# Editing a minibinder against the UPF0102 protein GXZ70_06230

The target was the UPF0102 protein GXZ70_06230, or possibly one domain of it. Its binding site comprised an exposed β-strand edge and the neighbouring helix and loops.

Target sequence: MSIGSYGEDLAERFLINKGYKILERNFRCRLGEIDIIAMDGTVLVFIEVKTRRNQKFGLPCEAITSEKFRHLKKAATYYAMVSSMETYDMRIDVIEILIKGGKHYLHHLENAQR

Starting minibinder, 67 residues: MSKAERDLAELRRRIIAAETPEEAIAALADFARRNPDYTSDIVLLDANGGLLARFRNGRLRVSYEPR

Folding the sequences together gives this model.
Amino acid sequence: MSIGSYGEDLAERFLINKGYKILERNFRCRLGEIDIIAMDGTVLVFIEVKTRRNQKFGLPCEAITSEKFRHLKKAATYYAMVSSMETYDMRIDVIEILIKGGKHYLHHLENAQR
Amino acid sequence: MSKAERDLAELRRRIIAAETPEEAIAALADFARRNPDYTSDIVLLDANGGLLARFRNGRLRVSYEPR
Repeated sequence: MSIGSYGEDLAERFLINKGYKILERNFRCRLGEIDIIAMDGTVLVFIEVKTRRNQKFGLPCEAITSEKFRHLKKAATYYAMVSSMETYDMRIDVIEILIKGGKHYLHHLENAQR
Repeated sequence: MSKAERDLAELRRRIIAAETPEEAIAALADFARRNPDYTSDIVLLDANGGLLARFRNGRLRVSYEPR
């Protein structure tokens, strides 16, 4: 299992334990990709999962770049359209996972855009 | 860099350096005390995905029992 797949599995389990309903994993379209799509109550949530093993980062979570955010937003809008969910409130989140030795750090940053 | 961002960076360094679950949990506890208004969720898990501790809605819950 790749570290990215392992991180997405961890993020999914975390979200389920938090009460989210998982709708889709690894959604892909011409406009972009979304790692996890879920419902937080009545809010449609699009989650980017970042998984890392090293210690070189000084900042807790790098913000989604403007370009990455734009692609994620386009893919999210397309998903909502094809799934007939355009009327739901929508949110973009980041889950950061650090894997070190026998421990995992997971940081769920809600509404990562602002 | 905001206070929360500096404290998160320190938390990460302490978690990476921690040699025991107790050390990692202590780092999260220190973060929680210094940042009671921080709203994002942070969890520490063991290698099997078991919950060691959780910071959520400004509150810390420790699930680990040392041996």

In the starting design, the binder's first strand paired with the target strand running from His104 to Leu109, while its first helix lay across target Leu98, Tyr105 and His107. All structures and binding changes described here were computed, not measured. Each trial edited the best design so far, called the reference, and was compared with it.

## Trial 1: p.Leu11Gln/p.Ile42Leu

Binder Leu11, in the first helix, and Ile42, in the first strand, both rested on target Tyr105, and Ile42 also met His107. With glutamine and leucine in their places, the variant was predicted to underperform the reference by far. No reliable binding pose emerged. A polar amide and a differently branched side chain may have spoiled the nonpolar cover over the tyrosine.

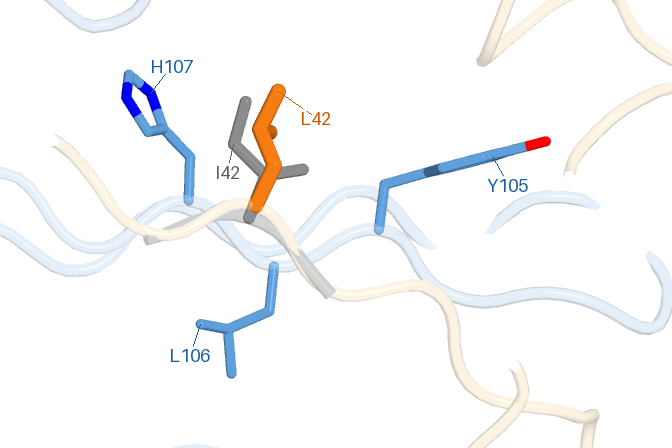
Binder p.Ile42Leu, old side chain gray and new orange, beside target Tyr105, Leu106 and His107 in blue. Throughout, dashed lines are the polar contacts of just the one model drawn; the description keeps to bonds found in a majority of the models.

## Trial 2: p.Ser40Leu/p.Asp41Glu

Binder loop residue Ser40 touched target Leu109, while Asp41, on the first strand, formed a salt bridge with target Lys18 and paired with the His108 backbone. Enlarging both was computed to be highly detrimental to binding. The complex could not be modelled with confidence, perhaps because the entrance to the strand had become crowded.

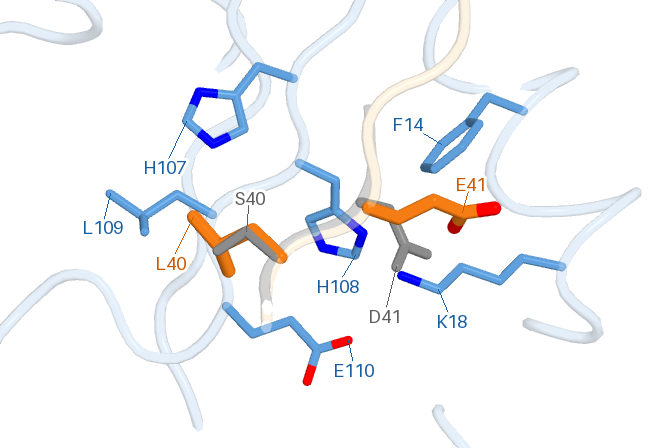
Binder p.Ser40Leu/p.Asp41Glu, laid onto the reference pose, near target Lys18, His108 and Leu109.

## Trial 3: p.Ala9Glu/p.Val43Ala

Binder Ala9, in the first helix, only grazed target Gly58. Strand residue Val43 lay against target Phe14 and Leu106 and paired with the latter's backbone. The variant behaved in the prediction as an improved binder and became the reference.

Ala43 kept the pairing and the Phe14 contact but no longer packed against Leu106, and the Glu9 backbone bonded to target Gln55. Binder Ala24 also reached target Lys103, and the binder's Asn48 backbone bonded to target Arg13. A smaller residue at 43 may have let the strand settle better, although neither edit was tested alone.

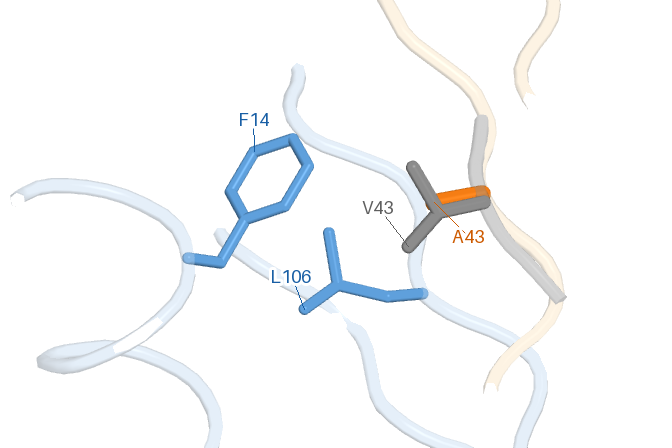
Binder p.Val43Ala with target Phe14 and Leu106.

## Trial 4: p.Leu8Phe/p.Asp46Tyr

Aromatic rings replaced binder Leu8, which leaned from the first helix onto target His107, and loop residue Asp46, which skimmed target Gly102, Lys103 and His104. Judged against the reference, the pair conferred greatly diminished predicted binding. No dependable pose remained to show whether either ring was too bulky.

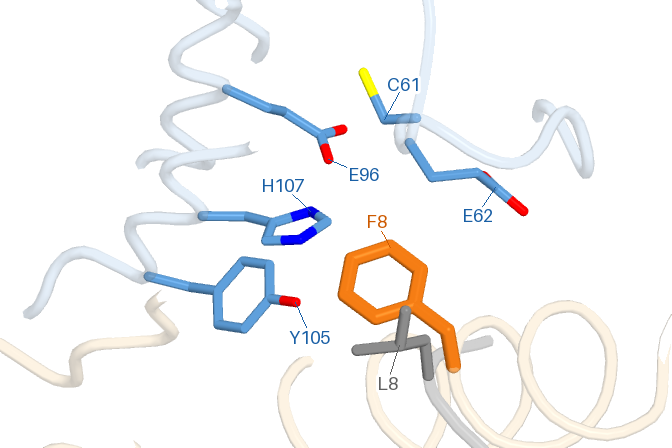
Binder p.Leu8Phe near target Glu96, Tyr105 and His107.

## Trial 5: p.Ala43Ile/p.Leu45Ile

In the binder's first strand, Ala43 touched target Phe14 and paired with Leu106, while Leu45 both paired with and rested against target His104. With isoleucine at both positions, affinity was expected to decrease sharply. The binder's placement became uncertain. Branching close to the backbone may have added bulk where the strands needed to approach.

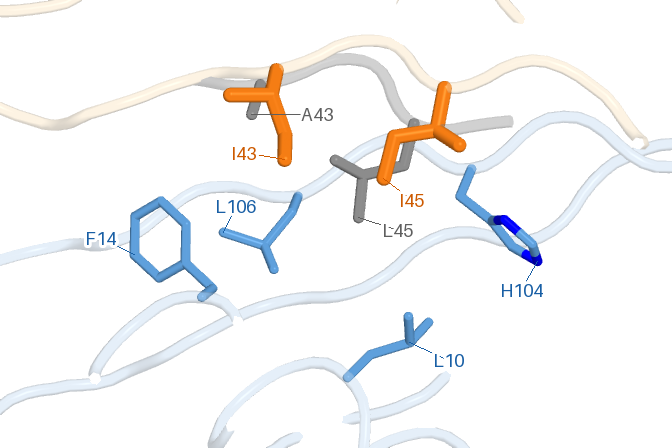
Binder p.Ala43Ile/p.Leu45Ile with target Leu10, Phe14, His104 and Leu106.

## Trial 6: p.Leu8Lys/p.Leu45Arg

Positive side chains replaced binder Leu8 and Leu45, which lay on target His107 and His104, respectively. The edits greatly reduced computed affinity and left no trustworthy pose. Charged groups are costly to remove from water, which probably made them poor substitutes for packed leucines.

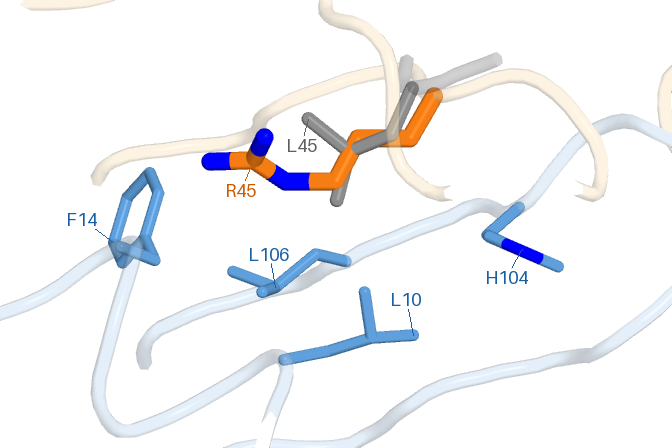
Binder p.Leu45Arg, laid onto the reference pose, near target Leu10, Phe14, His104 and Leu106.

## Trial 7: p.Asp46His/p.Ala47Leu

In the binder loop after the first strand, Asp46 made only glancing contact. Ala47 sat against target Gly102 and hydrogen-bonded through its backbone to Gly102 and Tyr6. The edited design was predicted to underperform the reference.

Leu47 retained those contacts, and both new residues engaged target His104. However, binder Ile16 lost its packing against target Gln55, and binder Arg54 approached the like-charged target Lys18. These distant costs may have outweighed the local gains.

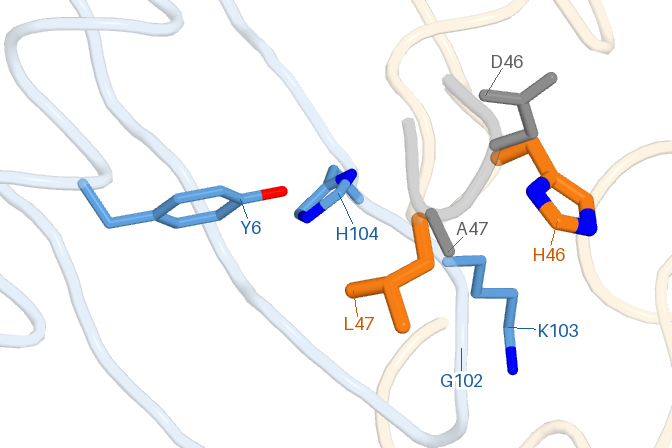
Binder p.Asp46His/p.Ala47Leu with target Tyr6, Gly102, Lys103 and His104.

## Trial 8: p.Asp41His/p.Leu45Arg

These edits changed both ends of the binder's pairing strand, where Asp41 bridged to target Lys18 and Leu45 met target His104. They were modelled as severely detrimental to binding, and no convincing complex formed. Losing the negative charge, placing arginine in a packed position, or both could have been responsible.

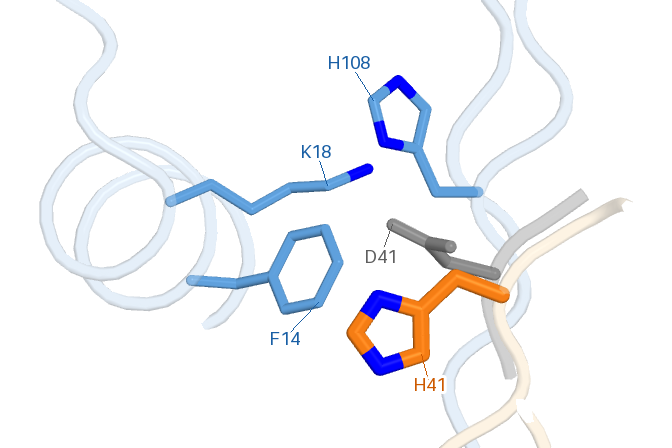
Binder p.Asp41His beside target Phe14, Lys18 and His108.

## Trial 9: p.Ile15Val/p.Pro21Val

Binder Ile15, in the first helix, rested on target Tyr105, whereas Pro21, in the second helix, had no persistent target contact. With valine at both, the variant behaved computationally as a greatly improved binder and became the reference.

The Val15 backbone bonded to target Lys103, and binder Ala18 and Leu52 now packed against that lysine, which Val21 only brushed. Packing was lost between binder position 15 and target Tyr105, Ala24 and target Lys103, and Leu45 and target His104, as was Ala47's backbone bond to target Gly102. The gain may have reflected repacking around Lys103 or a change within the binder's helices; the contacts alone did not explain its size.

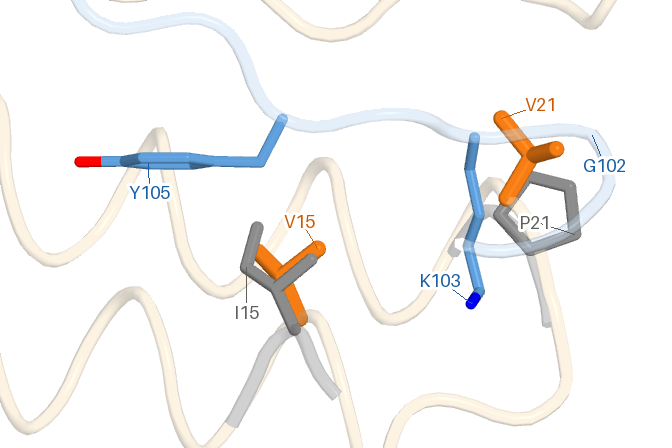
Binder p.Ile15Val/p.Pro21Val with target Gly102, Lys103 and Tyr105.

## Trial 10: p.Ile16Val/p.Ala47Ser

Binder Ile16, in the first helix, contacted target Gln55 and Leu98 and bonded through its backbone to Lys100. The binder's Ala47 backbone bonded to target Tyr6. After the edits, predicted affinity stayed about level, and the reference was retained. Val16 barely reached its neighbours, Ser47 kept the bond, and binder Arg12 gained packing against target Pro60, possibly in compensation.

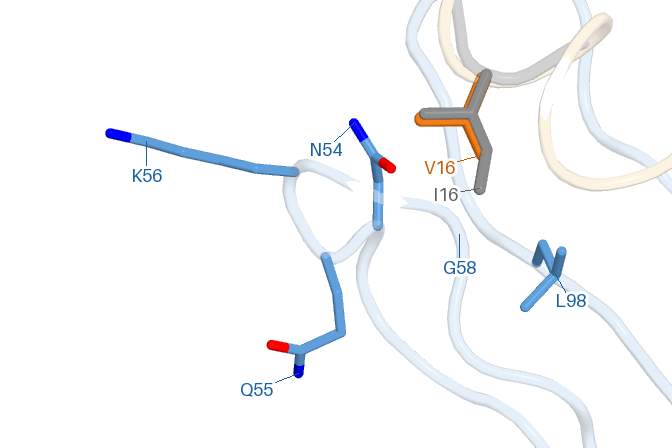
Binder p.Ile16Val near target Gln55 and Leu98.

## Trial 11: p.Ala47Ser/p.Arg67Gln

Serine again replaced binder Ala47, beside target Tyr6, while glutamine replaced the terminal Arg67, which had no lasting target contact. The edits were essentially neutral for computed affinity and were not kept. Ser47 preserved the backbone bond and Gln67 remained unengaged, suggesting that neither side chain contributed much.

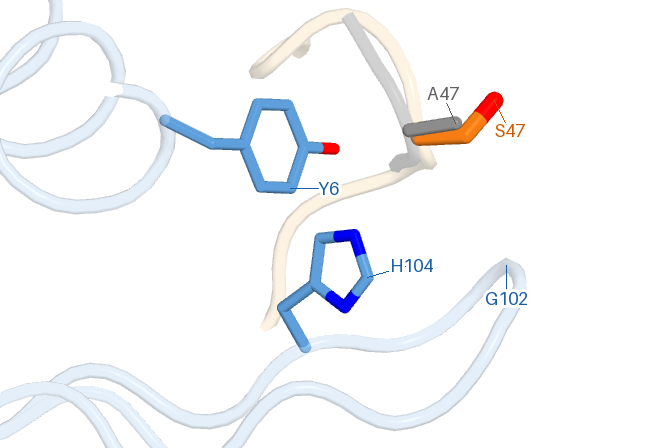
Binder p.Ala47Ser with target Tyr6, Gly102 and His104.

## Trial 12: p.Arg13Leu/p.Leu44Gln

Binder Arg13, in the first helix, lay against target Phe57, and strand residue Leu44 grazed target His104 and Tyr105. The variant fell far short of the reference in predicted binding.

The pose shifted, bringing Leu13 onto target Pro60 and Gln44 onto Tyr105. Although the binder's loops gained contacts, its Leu11 and Arg12 left target Tyr105, and Arg12 also left Leu98. Leu44 may have supported the binder's own core, holding helix and strand in register.

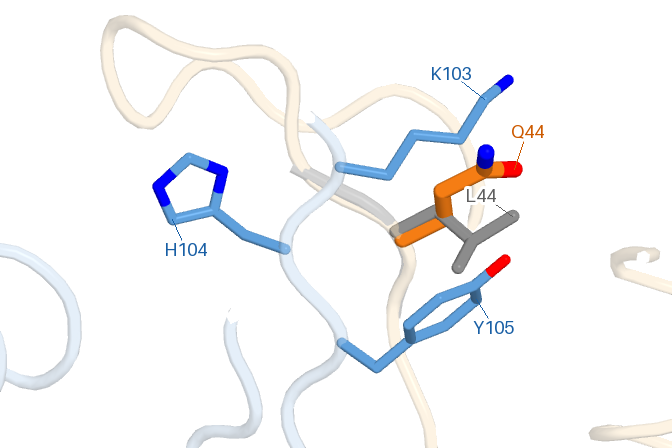
Binder p.Leu44Gln beside target Lys103, His104 and Tyr105.

## Trial 13: p.Ser40Asn/p.Asp41Gly

Binder Ser40 touched target Leu109, and Asp41 bridged to target Lys18 while lying near the like-charged Glu110. Relative to the reference, the edits conferred diminished modelled binding. Asn40 added a bond to the Glu110 backbone and Gly41 still paired with target His108, but the salt bridge disappeared, as did binder Tyr38's packing against target His107. Backbone bonding apparently could not make up for those losses.

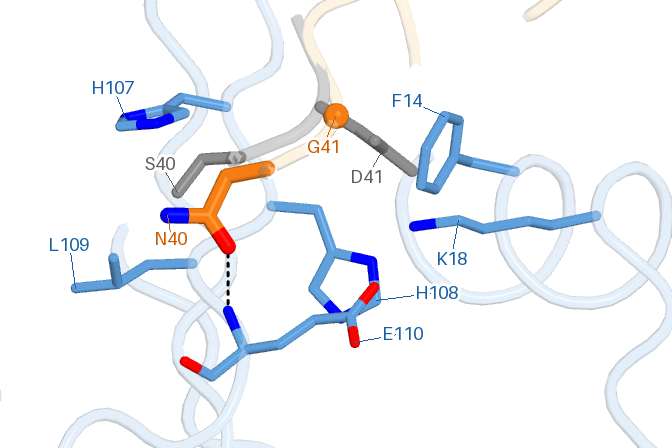
Binder p.Ser40Asn/p.Asp41Gly with target Lys18, His108, Leu109 and Glu110.

## Trial 14: p.Glu9Lys/p.Leu45Ser

Binder Glu9 now only skimmed target Gln55, Phe57 and Leu59, while Leu45 paired with target His104 and packed against Leu106. With lysine and serine substituted, affinity was expected to drop steeply. No credible pose was found. Serine was probably too small and polar to cover Leu106, although the charge reversal could also have mattered.

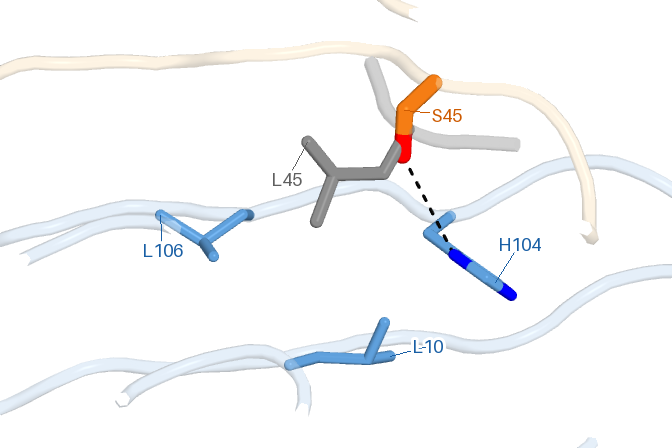
Binder p.Leu45Ser near target Leu10, His104 and Leu106.

## Trial 15: p.Arg54Asp/p.Arg56Asp

On the binder's second strand, Arg54 brushed target Asn17 and Arg56 lay against target Lys18. Reversing both charges was roughly neutral for predicted affinity, so the reference stood. Neither aspartate made appreciable contact, while binder Asp41 met target Phe14 and no longer sat close to Glu110. These second-strand positions seemed peripheral.

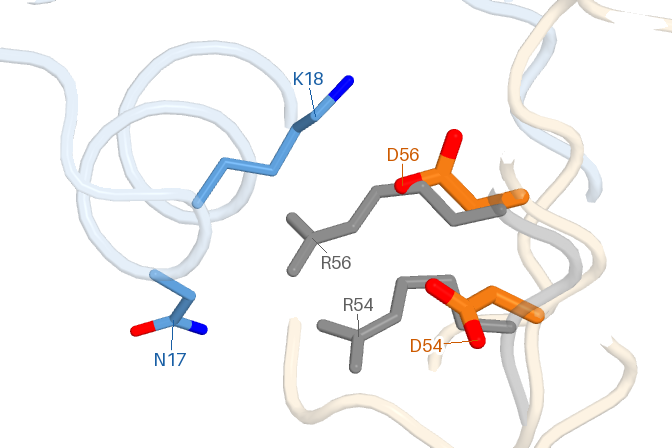
Binder p.Arg54Asp/p.Arg56Asp with target Asn17 and Lys18.

## Trial 16: p.Asp41Glu/p.Asp46Glu

Binder Asp41, the partner of target Lys18, and Asp46, which grazed target Leu10, Gly102 and His104, each gained a methylene group. The variant was computed to underperform the reference.

Glu41 kept the salt bridge and strand pairing and touched target Phe14, while Glu46 remained marginal. Binder Val15, Ala18 and Leu52 lost their hold on target Lys103, though Ala24 regained contact. The longer side chains may have nudged the binder out of place.

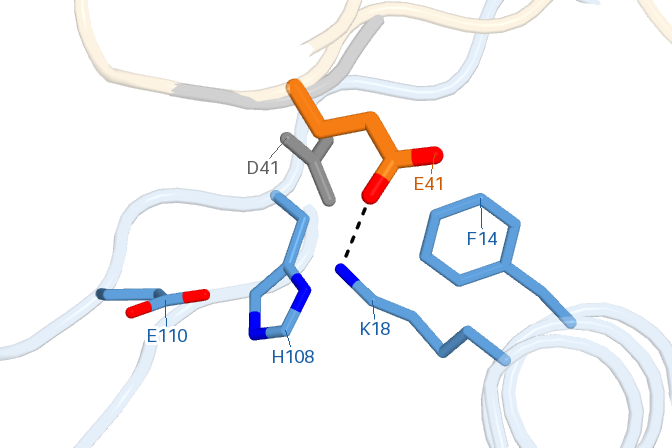
Binder p.Asp41Glu beside target Phe14, Lys18, His108 and Glu110.

## Trial 17: p.Leu8Met/p.Ile16Glu

In the binder's first helix, Leu8 rested on target His107, and Ile16 on target Gln55 and Leu98. The edits were predicted to be strongly detrimental to binding. Met8 still met His107, and Glu16 bonded to the Gln55 backbone but no longer covered Leu98. Binder Arg56 also left target Lys18. Since valine had been tolerated at 16, a charge beside nonpolar Leu98 was a plausible cause, though methionine could not be cleared.

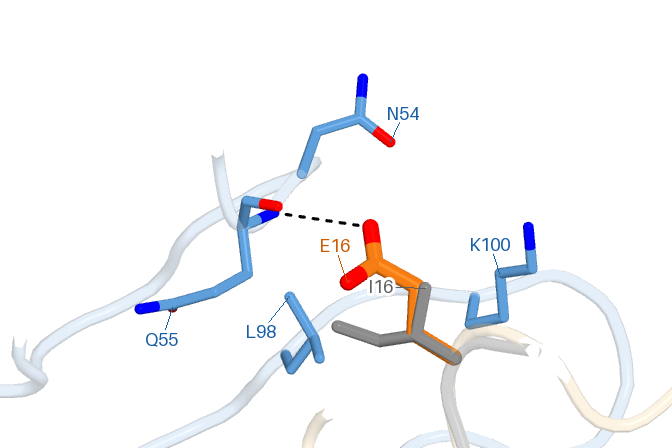
Binder p.Ile16Glu with target Gln55, Leu98 and Lys100.

## Trial 18: p.Leu8Tyr/p.Ala43Ile

Larger residues replaced binder Leu8, on target His107, and Ala43, on target Phe14. The variant behaved in the model as a severely compromised binder, with no well-defined pose. Crowding at either position would have been consistent with trials 4 and 5.

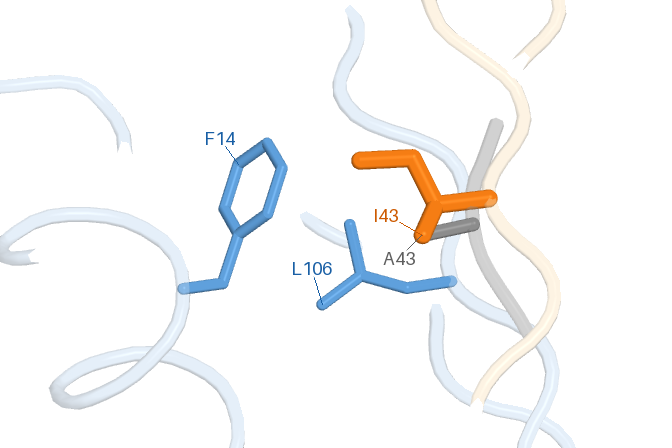
Binder p.Ala43Ile near target Phe14 and Leu106.

## Trial 19: p.Arg13Glu/p.Asp41Lys

Charges were reversed at binder Arg13, which touched target Phe57, and binder Asp41, which lay near target Lys18 and Glu110. Against the reference, the pair conferred far weaker predicted binding, and the binder could not be placed reliably. Repulsion from Lys18 may have outweighed any attraction to Glu110, though the helix edit's share was unknown.

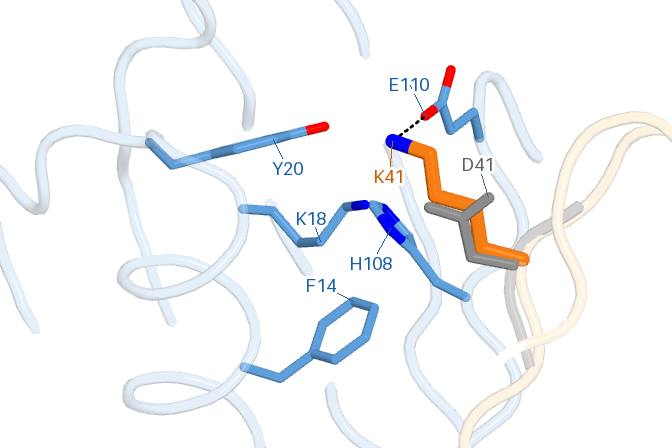
Binder p.Asp41Lys with target Phe14, Lys18, His108 and Glu110.

## The design carrying p.Ala9Glu/p.Ile15Val/p.Pro21Val/p.Val43Ala

The best design combined the edits of trials 3 and 9. It was predicted to bind far better than the starting design, with a confidently modelled interface.

Final sequence: MSKAERDLEELRRRVIAAETVEEAIAALADFARRNPDYTSDIALLDANGGLLARFRNGRLRVSYEPR

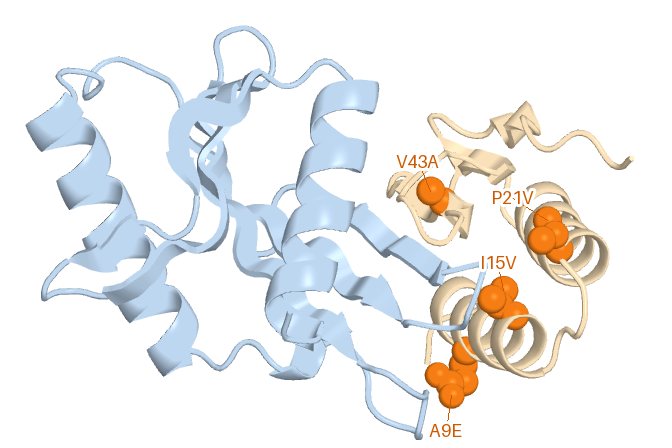
The final complex, with the target pale blue, the binder pale orange and side chains that differ from the start as orange spheres.

## What the predictions favored

The predictions favored a binder strand whose positions 41, 43 and 45 paired with target His108, Leu106 and His104. The preferred side chains were aspartate at 41, bridging to target Lys18; a small alanine at 43, against target Phe14; and leucine at 45, over target Leu106. Because edits always came in pairs, these individual preferences remained inferences.

Beside the strand, binder Leu8, Leu11, Tyr38 and Ile42 covered target Tyr105 and His107. Binder Arg12, never edited, bridged to target Glu96, and position 16 suited nonpolar isoleucine or valine near target Leu98. Valines at 15 and 21 were favored together, with binder Ala18 and Leu52 packed around target Lys103.

The predictions disfavored variants with aromatic or charged residues at binder position 8, polar residues at 11, 44 or 45, glutamate at 16, isoleucine at 43 or 45, or any tested replacement of Asp41. Serine at 47 and charge changes at 54, 56 and 67 made little computed difference, and added loop contacts brought no predicted benefit when existing packing or the Lys18 salt bridge was lost.